Substitutions in a nanobody against a DUF6968 domain-containing protein

The surface covered by the starting nanobody ran across one face of a helix in the target, a DUF6968 domain-containing protein, and took in a neighbouring strand and the C-terminal tail. The structures and outcomes described here all came from computational prediction of the interface, and none was measured.

Target sequence: MPGSRFLSGSDAMIILTHRLRLQSPQGERAIEIAIHQPEPDDRCWTCAYSIGWPDRTRKSQAYGLDALQALVMALQKIGSEIYTSDHHRSGSLRAEGDERGYGFPVPQGLKDMVIGSDADLV

Starting nanobody sequence: QVQLQESGGGLVQAGGSLRLSCAASGRTSGIFFMAWFRQTPGKEREFVAAILLKTGLTLYADSVKGRLTISRGNAKNTVSLQMNVLKPDDTAVYYCAAVRRISGGSESYWGQGTQVTVSS

A model of the two together, with the target as the first chain:
């Protein structure tokens, strides 16, 4: 995927936003997740995203052979990052509503980690 | 192989409505995600809406929220896009797309597209 002039996801329009809630000693905080419009790369597609963790906004991207695959890979990559985070392990992270899952699909290899309604998204 | 067939496109006046449908056939076992994209000449395909088939969870581009609605159809692996309060800027070829789980990953499939033209 190297060599694309579209590798900078900062220019792509945000197409989806999602919020989680994080409990901390300082109170409850919102965790904003943003996903950008998939854009072509020379031989593939890229889909950028961000996760607004309290101490640093995580920015990254996923790749796919077309726009849809890049989007699905981004959603699954976000799910993977949530479930492997210290915030999930400590029990501090919640869906915005009363849901017990976070609402993101995860790769098949992580299905044993998922909770609540997220099991339906694997 | 998966085949996707769109239908329901056409010409409509601004402010009007259309309903697009898409049905998947062939090797449909493992399809878990279906979506609509659209494309105007000279631009790349842009995301419109998607749905996770098992749960009905939907995702929308901000530009279409409140006007366009994706839903599961009555038949398996069928989705529709209800398009309301249409604007000339919604004129595009609308593509149905699906993702299927396979050994070692996933594959995506695209329909041939259906033209939507919104006249002022």
């Amino acid at each position: 995927m190297p060599g694309s002039r579209f590798l900078s996801g900062s220019d792509a329009m945000i197409i989806l936003t999602h919020r989680l809630r994080l409990q901390s000693p300082q109170g409850e905080r919102a965790i904003e997740i943003a996903i950008h419009q998939p854009e072509p790369d020379d031989r593939c597609w890229t889909c950028a995203y961000s996760i607004g963790w309290p101490d640093r906004t995580r920015k990254s991207q996923a790749y796919g052979l077309d726009a849809l695959q890049a989007l699905v890979m981004a959603l699954q990559k976000i799910g993977s990052e949530i479930y492997t985070s210290d915030h999930h392990r400590s029990g501090s992270l919640r869906a915005e509503g009363d849901e017990r899952g976070y609402g993101f699909p995860v790769p098949q290899g992580l299905k044993d980690m998922v909770i609540g309604s997220d099991a339906d998204l694997v | 192989q998966v085949q996707l067939q769109e239908s329901g496109g056409g010409l409509v006046q601004a402010g009007g409505s259309l309903r697009l449908s898409c049905a998947a056939s062939g090797r449909t076992s493992g399809i878990f995600f279906m979506a609509w994209f659209r494309q105007t000449p000279g631009k790349e395909r842009e995301f419109v809406a998607a749905i996770l088939l098992k749960t009905g969870l939907t995702l929308y581009a901000d530009s279409v929220k409140g006007r366009l609605t994706i839903s599961r159809g009555n038949a398996k692996n069928t989705v529709s896009l209800q398009m309301n309060v249409l604007k000339p800027d919604d004129t595009a070829v609308y593509y149905c797309a699906a993702v299927r789980r396979i050994s070692g990953g996933s594959e995506s499939y695209w329909g041939q597209g259906t033209q939507v033209t919104v006249s002022s």

Numbering runs sequentially along each chain and follows no antibody scheme. At the outset, the nanobody's F32, F33, F37, F47, V99 and W110 lay against the target helix between A67 and L75, while its CDR2 reached the target's L16, D120 and L121. Each step made one substitution in the working design, meaning the best one so far, and was compared with it.

1. F33L, in CDR1, was expected to help a great deal. The phenylalanine had rested on the target's L68, L71, V72 and L75, whereas leucine only grazed L68 and L75. Elsewhere, the binder's L57, L59 and D62 picked up the target's L16, I15 and M13 respectively, although some contacts went, including the hydrogen bond from binder W110 to target D66. The smaller side chain may have let the nanobody settle closer to the strand. L33 was carried forward.

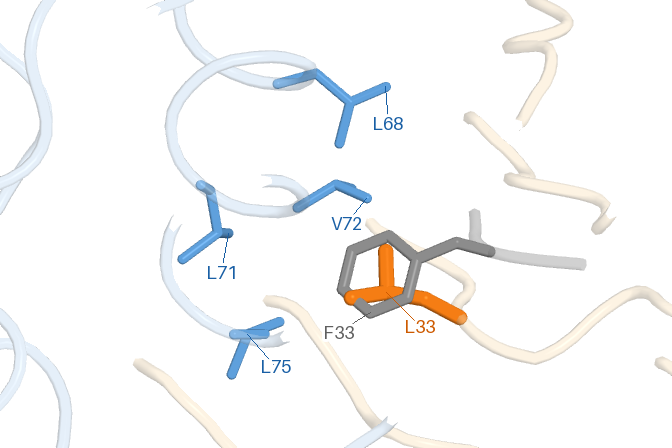
F33L beside target L68, L71, V72 and L75, with the old side chain gray, the new one orange and the target's residues blue. These views use one predicted model apiece and draw its polar contacts as dashes; the text follows the consensus of the predictions, so the two can differ.

2. R101W, in CDR3, was expected to make little difference. Arginine had touched the target's V122. Tryptophan kept that contact, spread over Q76, P105 and L121, and hydrogen-bonded to the L121 backbone. The added contacts did not explain the flat result, and R101 stayed.

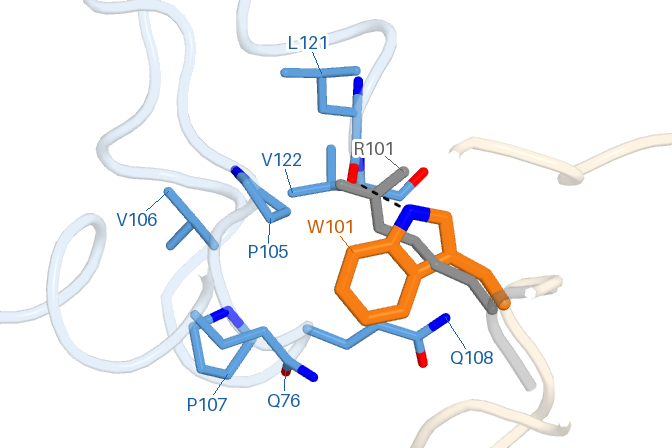
R101W with target Q76, P105, V106, L121 and V122.

3. L33I was expected to hurt. Isoleucine met the target's V72 in place of leucine's light touch on L68 and L75, and the binder's S108 and W110 formed hydrogen bonds to target D66. However, binder L57 lost target L16, and binder L59 lost target I15. Branching close to the backbone perhaps seated the nanobody differently, at the cost of the strand.

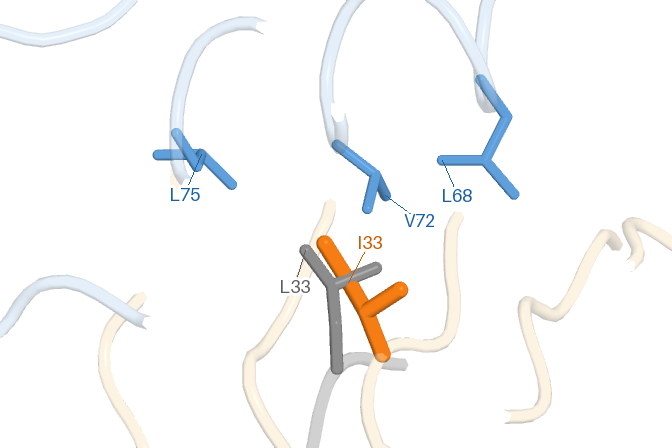
L33I with target L68, V72 and L75.

4. With G30S, in CDR1, no real change was expected. Neither glycine nor serine held a consistent contact with the target, so the new hydroxyl had no evident partner. The working design kept G30.

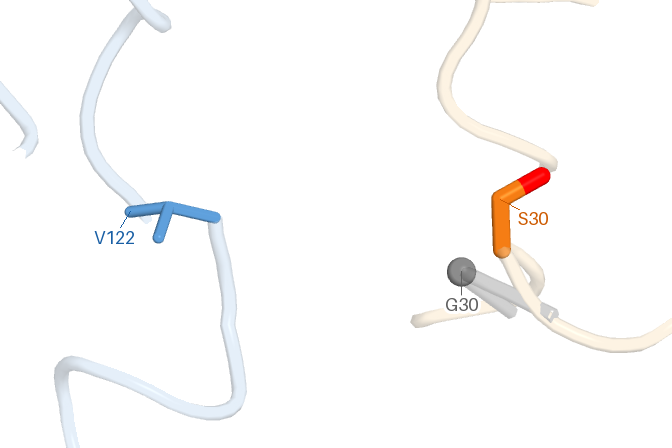
G30S with target V122.

5. Also in CDR1, F32P was expected to hurt. The aromatic ring had bridged the target's helical V72 and loop residue P105, and proline held neither. Binder W110 also lost target L68. New contacts from binder F47 to target Q37 and from binder S108 to target D66 apparently did not make up for this.

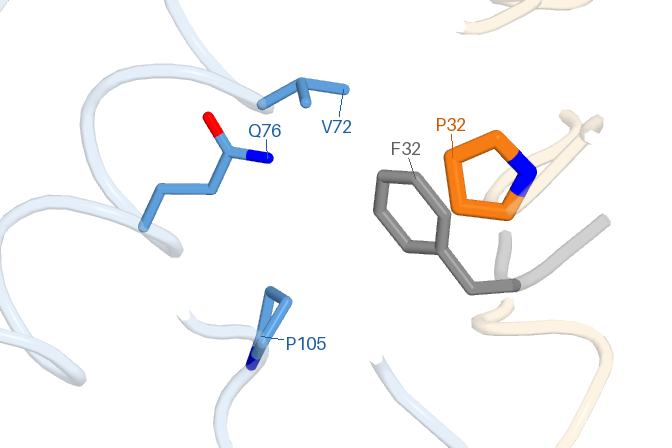
F32P with target V72, Q76 and P105.

6. F32S was expected to hurt badly. Serine, small and polar, likewise gave up the target's V72 and P105. Since two quite different replacements lost the same contacts, the missing ring was a likelier common cause than proline's backbone constraint. F32 remained.

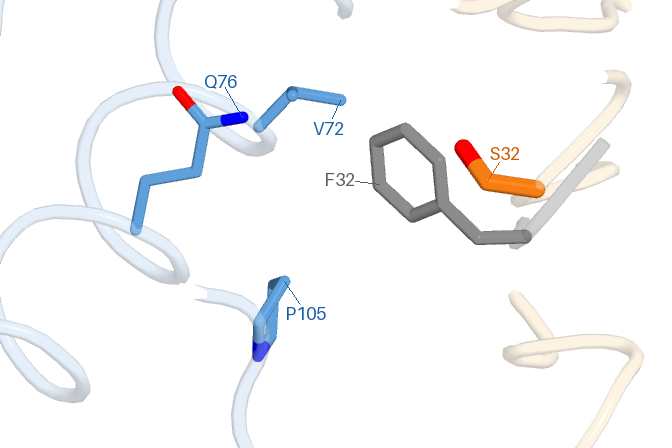
F32S with target V72, Q76 and P105.

7. V99Y, in CDR3, was also expected to hurt severely. Valine had sat against L68 and V72 on the target helix. With tyrosine, the complex could not be modelled reliably, leaving no new contacts to interpret. The much larger ring may not have fitted there.

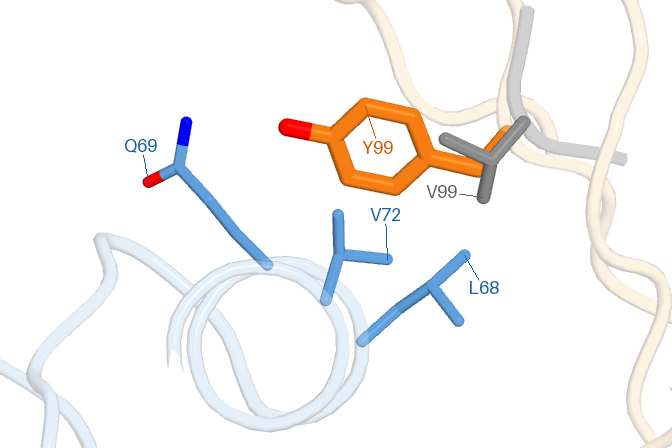
V99Y with target L68, Q69 and V72.

8. In CDR2, L59T was expected to hurt considerably. Leucine had covered the target's I15 and L16, and the variant's placement on the target was uncertain. Threonine is shorter and partly polar, which plausibly made it a poor partner for those hydrophobic side chains.

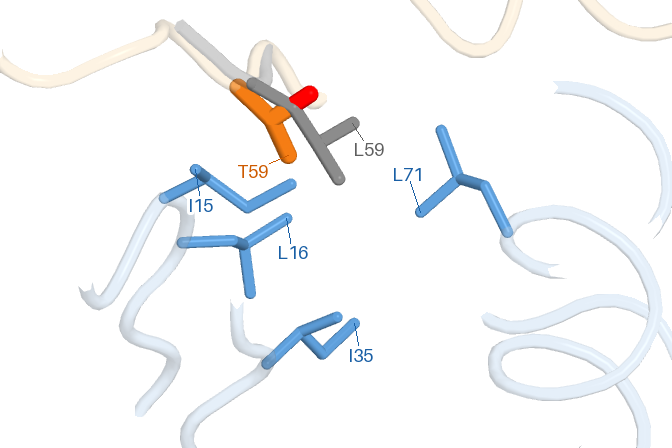
L59T with target I15, L16, I35 and L71.

9. L57V, in the same loop, was expected to hurt a lot. Leucine had reached the target's L16 and H18, but valine made no lasting contact. It is just as nonpolar in character and one carbon smaller, so the trouble probably lay in size or reach. L57 was retained.

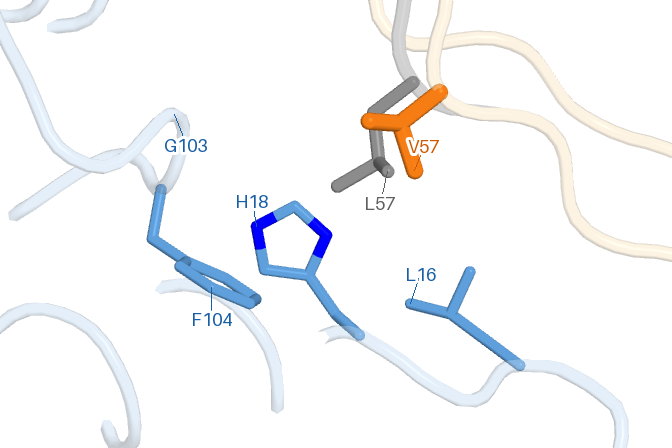
L57V with target L16, H18, G103 and F104.

10. L33V was expected to hurt. Like isoleucine, valine exchanged the faint contacts with target L68 and L75 for one with V72, and again binder L57 and L59 lost target L16 and I15 respectively. Gains elsewhere, such as binder A35 against target L68, did not compensate. Phenylalanine, isoleucine and valine all engaged V72 and all lacked those strand contacts, which suggested that leucine's value lay in how it let the rest of the binder sit.

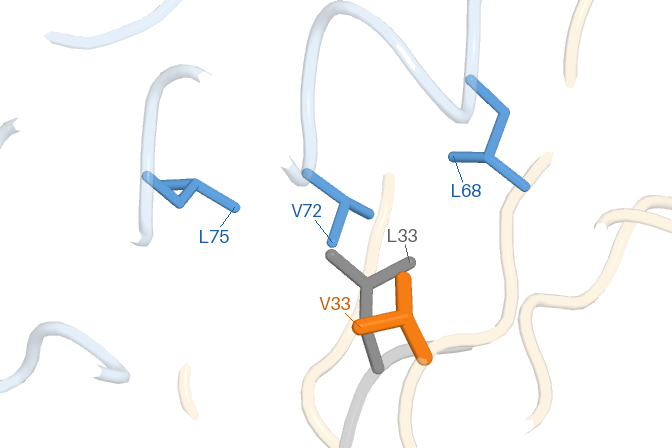
L33V with target L68, V72 and L75.

11. A50R, in CDR2, was expected to hurt greatly. Alanine had only brushed the target's L71, and the arginine variant gave no trustworthy arrangement of the two proteins. A long, charged side chain may have found neither room nor a polar partner beside this hydrophobic helix face.

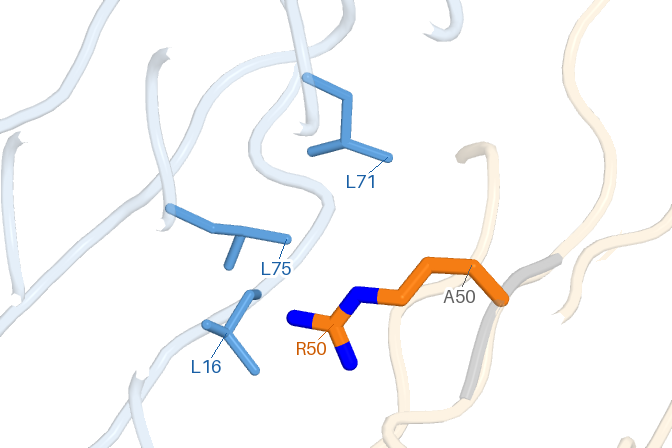
A50R, laid onto the earlier design's pose, with target L16, L71 and L75.

12. T55S, in CDR2, was expected to help. Threonine had made only glancing contact with the target's G103 and S117. Serine lay against G103 and hydrogen-bonded to its backbone. Glycine leaves the backbone accessible, and removing threonine's methyl group probably let the hydroxyl approach it. S55 joined L33 in the working design.

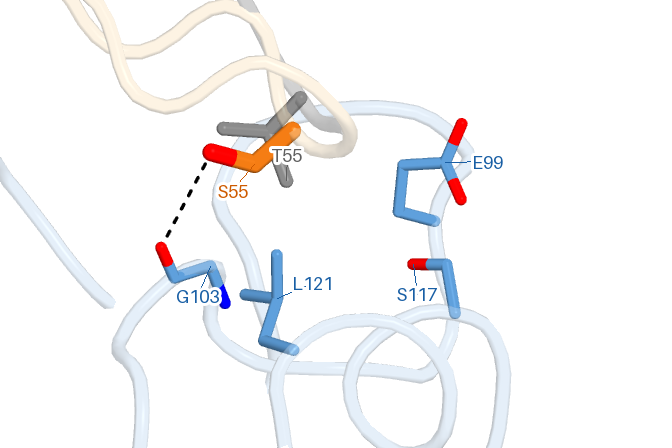
T55S with target E99, G103, S117 and L121.

13. L57I was expected to help as well. In the working design, leucine now touched the target's L16, H18 and F104. Isoleucine kept these and added G103, the partner of binder S55. Isoleucine and valine both branch near the backbone, so branching alone was unlikely to explain step 9, although valine had been tried before S55 was present. The extra carbon seemed to supply the reach between strand and loop. I57 was carried forward.

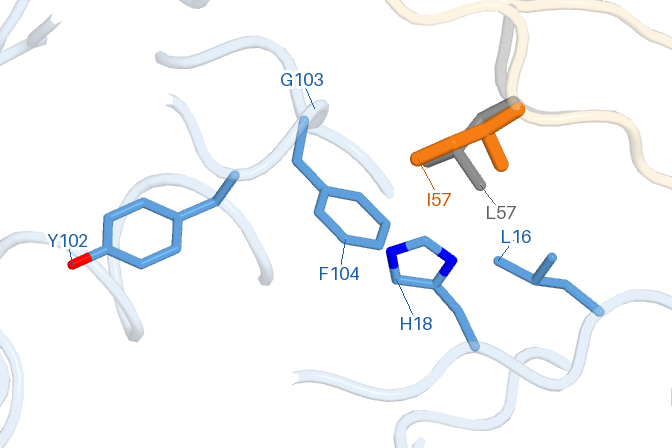
L57I with target L16, H18, Y102, G103 and F104.

14. L59H was expected to hurt substantially. Histidine kept leucine's contact with target L16 and hydrogen-bonded to the G103 backbone, but it lost I15, and the nanobody shifted. Binder S55 lost both its contact and its hydrogen bond with G103, and binder L52 left target L75. The polar ring appeared to gain its bond at the expense of a better overall arrangement.

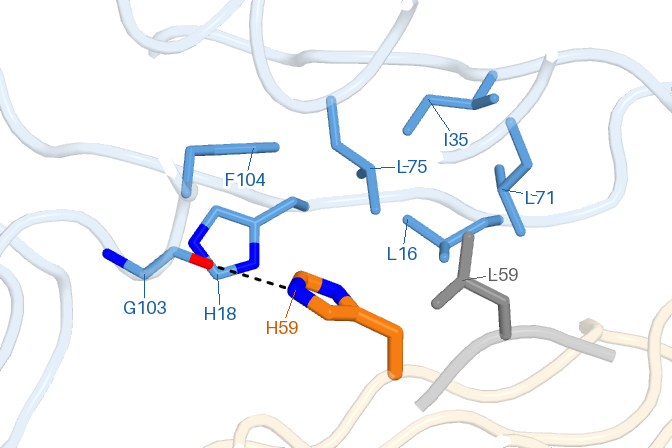
L59H with target I15's neighbour L16, along with I35, L71, L75 and G103.

15. L52N, in CDR2, was expected to hurt heavily. Leucine had linked the target's L75 and P105, whereas asparagine merely skimmed D120 and L121 as the nanobody moved. Binder F32 came off target V72 and P105, and binder S55 lost its hydrogen bond to G103, though binder I57 picked up target L121. An amide of similar size apparently could not replace the nonpolar link between helix and loop.

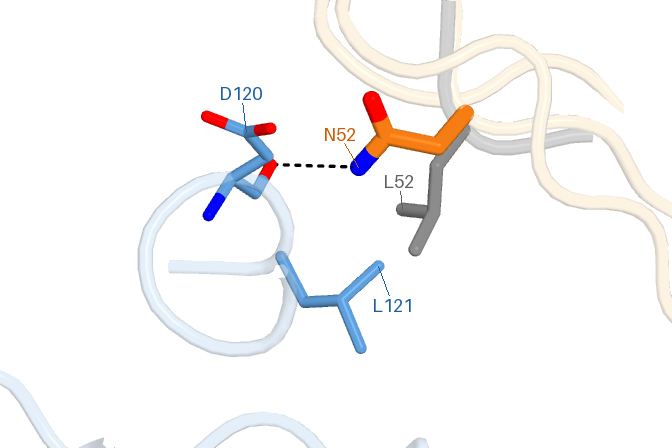
L52N with target D120 and L121, the old binder laid onto the new pose.

16. L59D was expected to hurt sharply. Leucine's contacts with the target's I15 and L16 gave way to a complex too uncertain to read. Burying a carboxylate against those residues would be costly. Together with threonine and histidine, this result pointed to a need for a hydrophobic side chain, and L59 stayed.

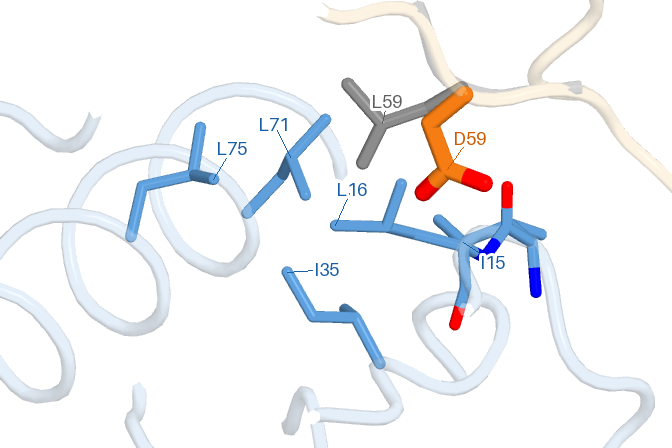
L59D, laid onto the earlier design's pose, with target I15, L16, I35, L71 and L75.

The best design overall was the one from step 13, carrying F33L, T55S and L57I. It was predicted to be far better than the starting nanobody, and its interface was modelled with confidence.

Final nanobody sequence: QVQLQESGGGLVQAGGSLRLSCAASGRTSGIFLMAWFRQTPGKEREFVAAILLKSGITLYADSVKGRLTISRGNAKNTVSLQMNVLKPDDTAVYYCAAVRRISGGSESYWGQGTQVTVSS

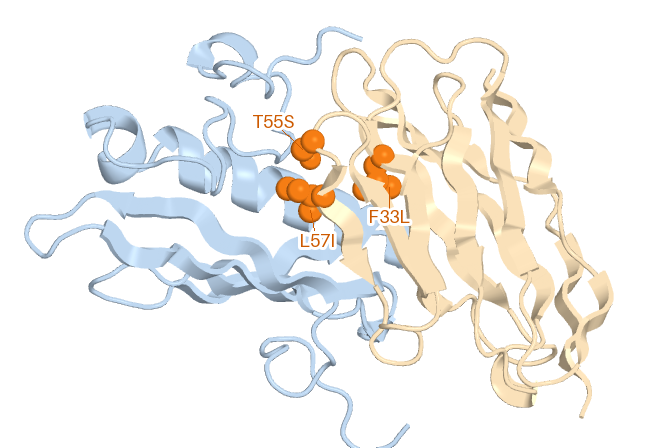
The whole final complex, with the target pale blue, the binder pale orange and the side chains that differ from the start as orange spheres.

The predictions favored a binder that covered the target's helix, strand and G103 to P105 loop together. On the helix, they favored the binder's aromatic F32 across target V72 and P105, nonpolar L52 across L75 and P105, and compact V99 against L68 and V72. The framework residues F37, F47 and W110 also covered the helix, but were never varied. Leucine was preferred at binder position 33 despite its light contact, and the small A50 was preferred to arginine.

Along the strand, the predictions favored the binder's hydrophobic L59 on target I15 and L16, beside an untested backbone hydrogen bond from binder Y60 to I15. At the loop, they favored isoleucine at binder position 57, spanning target L16, H18, G103 and F104, and a small hydroxyl side chain at 55, bonding to the G103 backbone.

They disfavored polar or charged replacements at binder positions 52 and 59, bulky ones at 50 and 99, loss of the ring at 32, valine at 57, and phenylalanine, isoleucine or valine at 33. The substitutions at 30 and 101 offered no predicted gain, and extra contacts did not pay when they came with a looser hold on the target's I15, L16 or G103.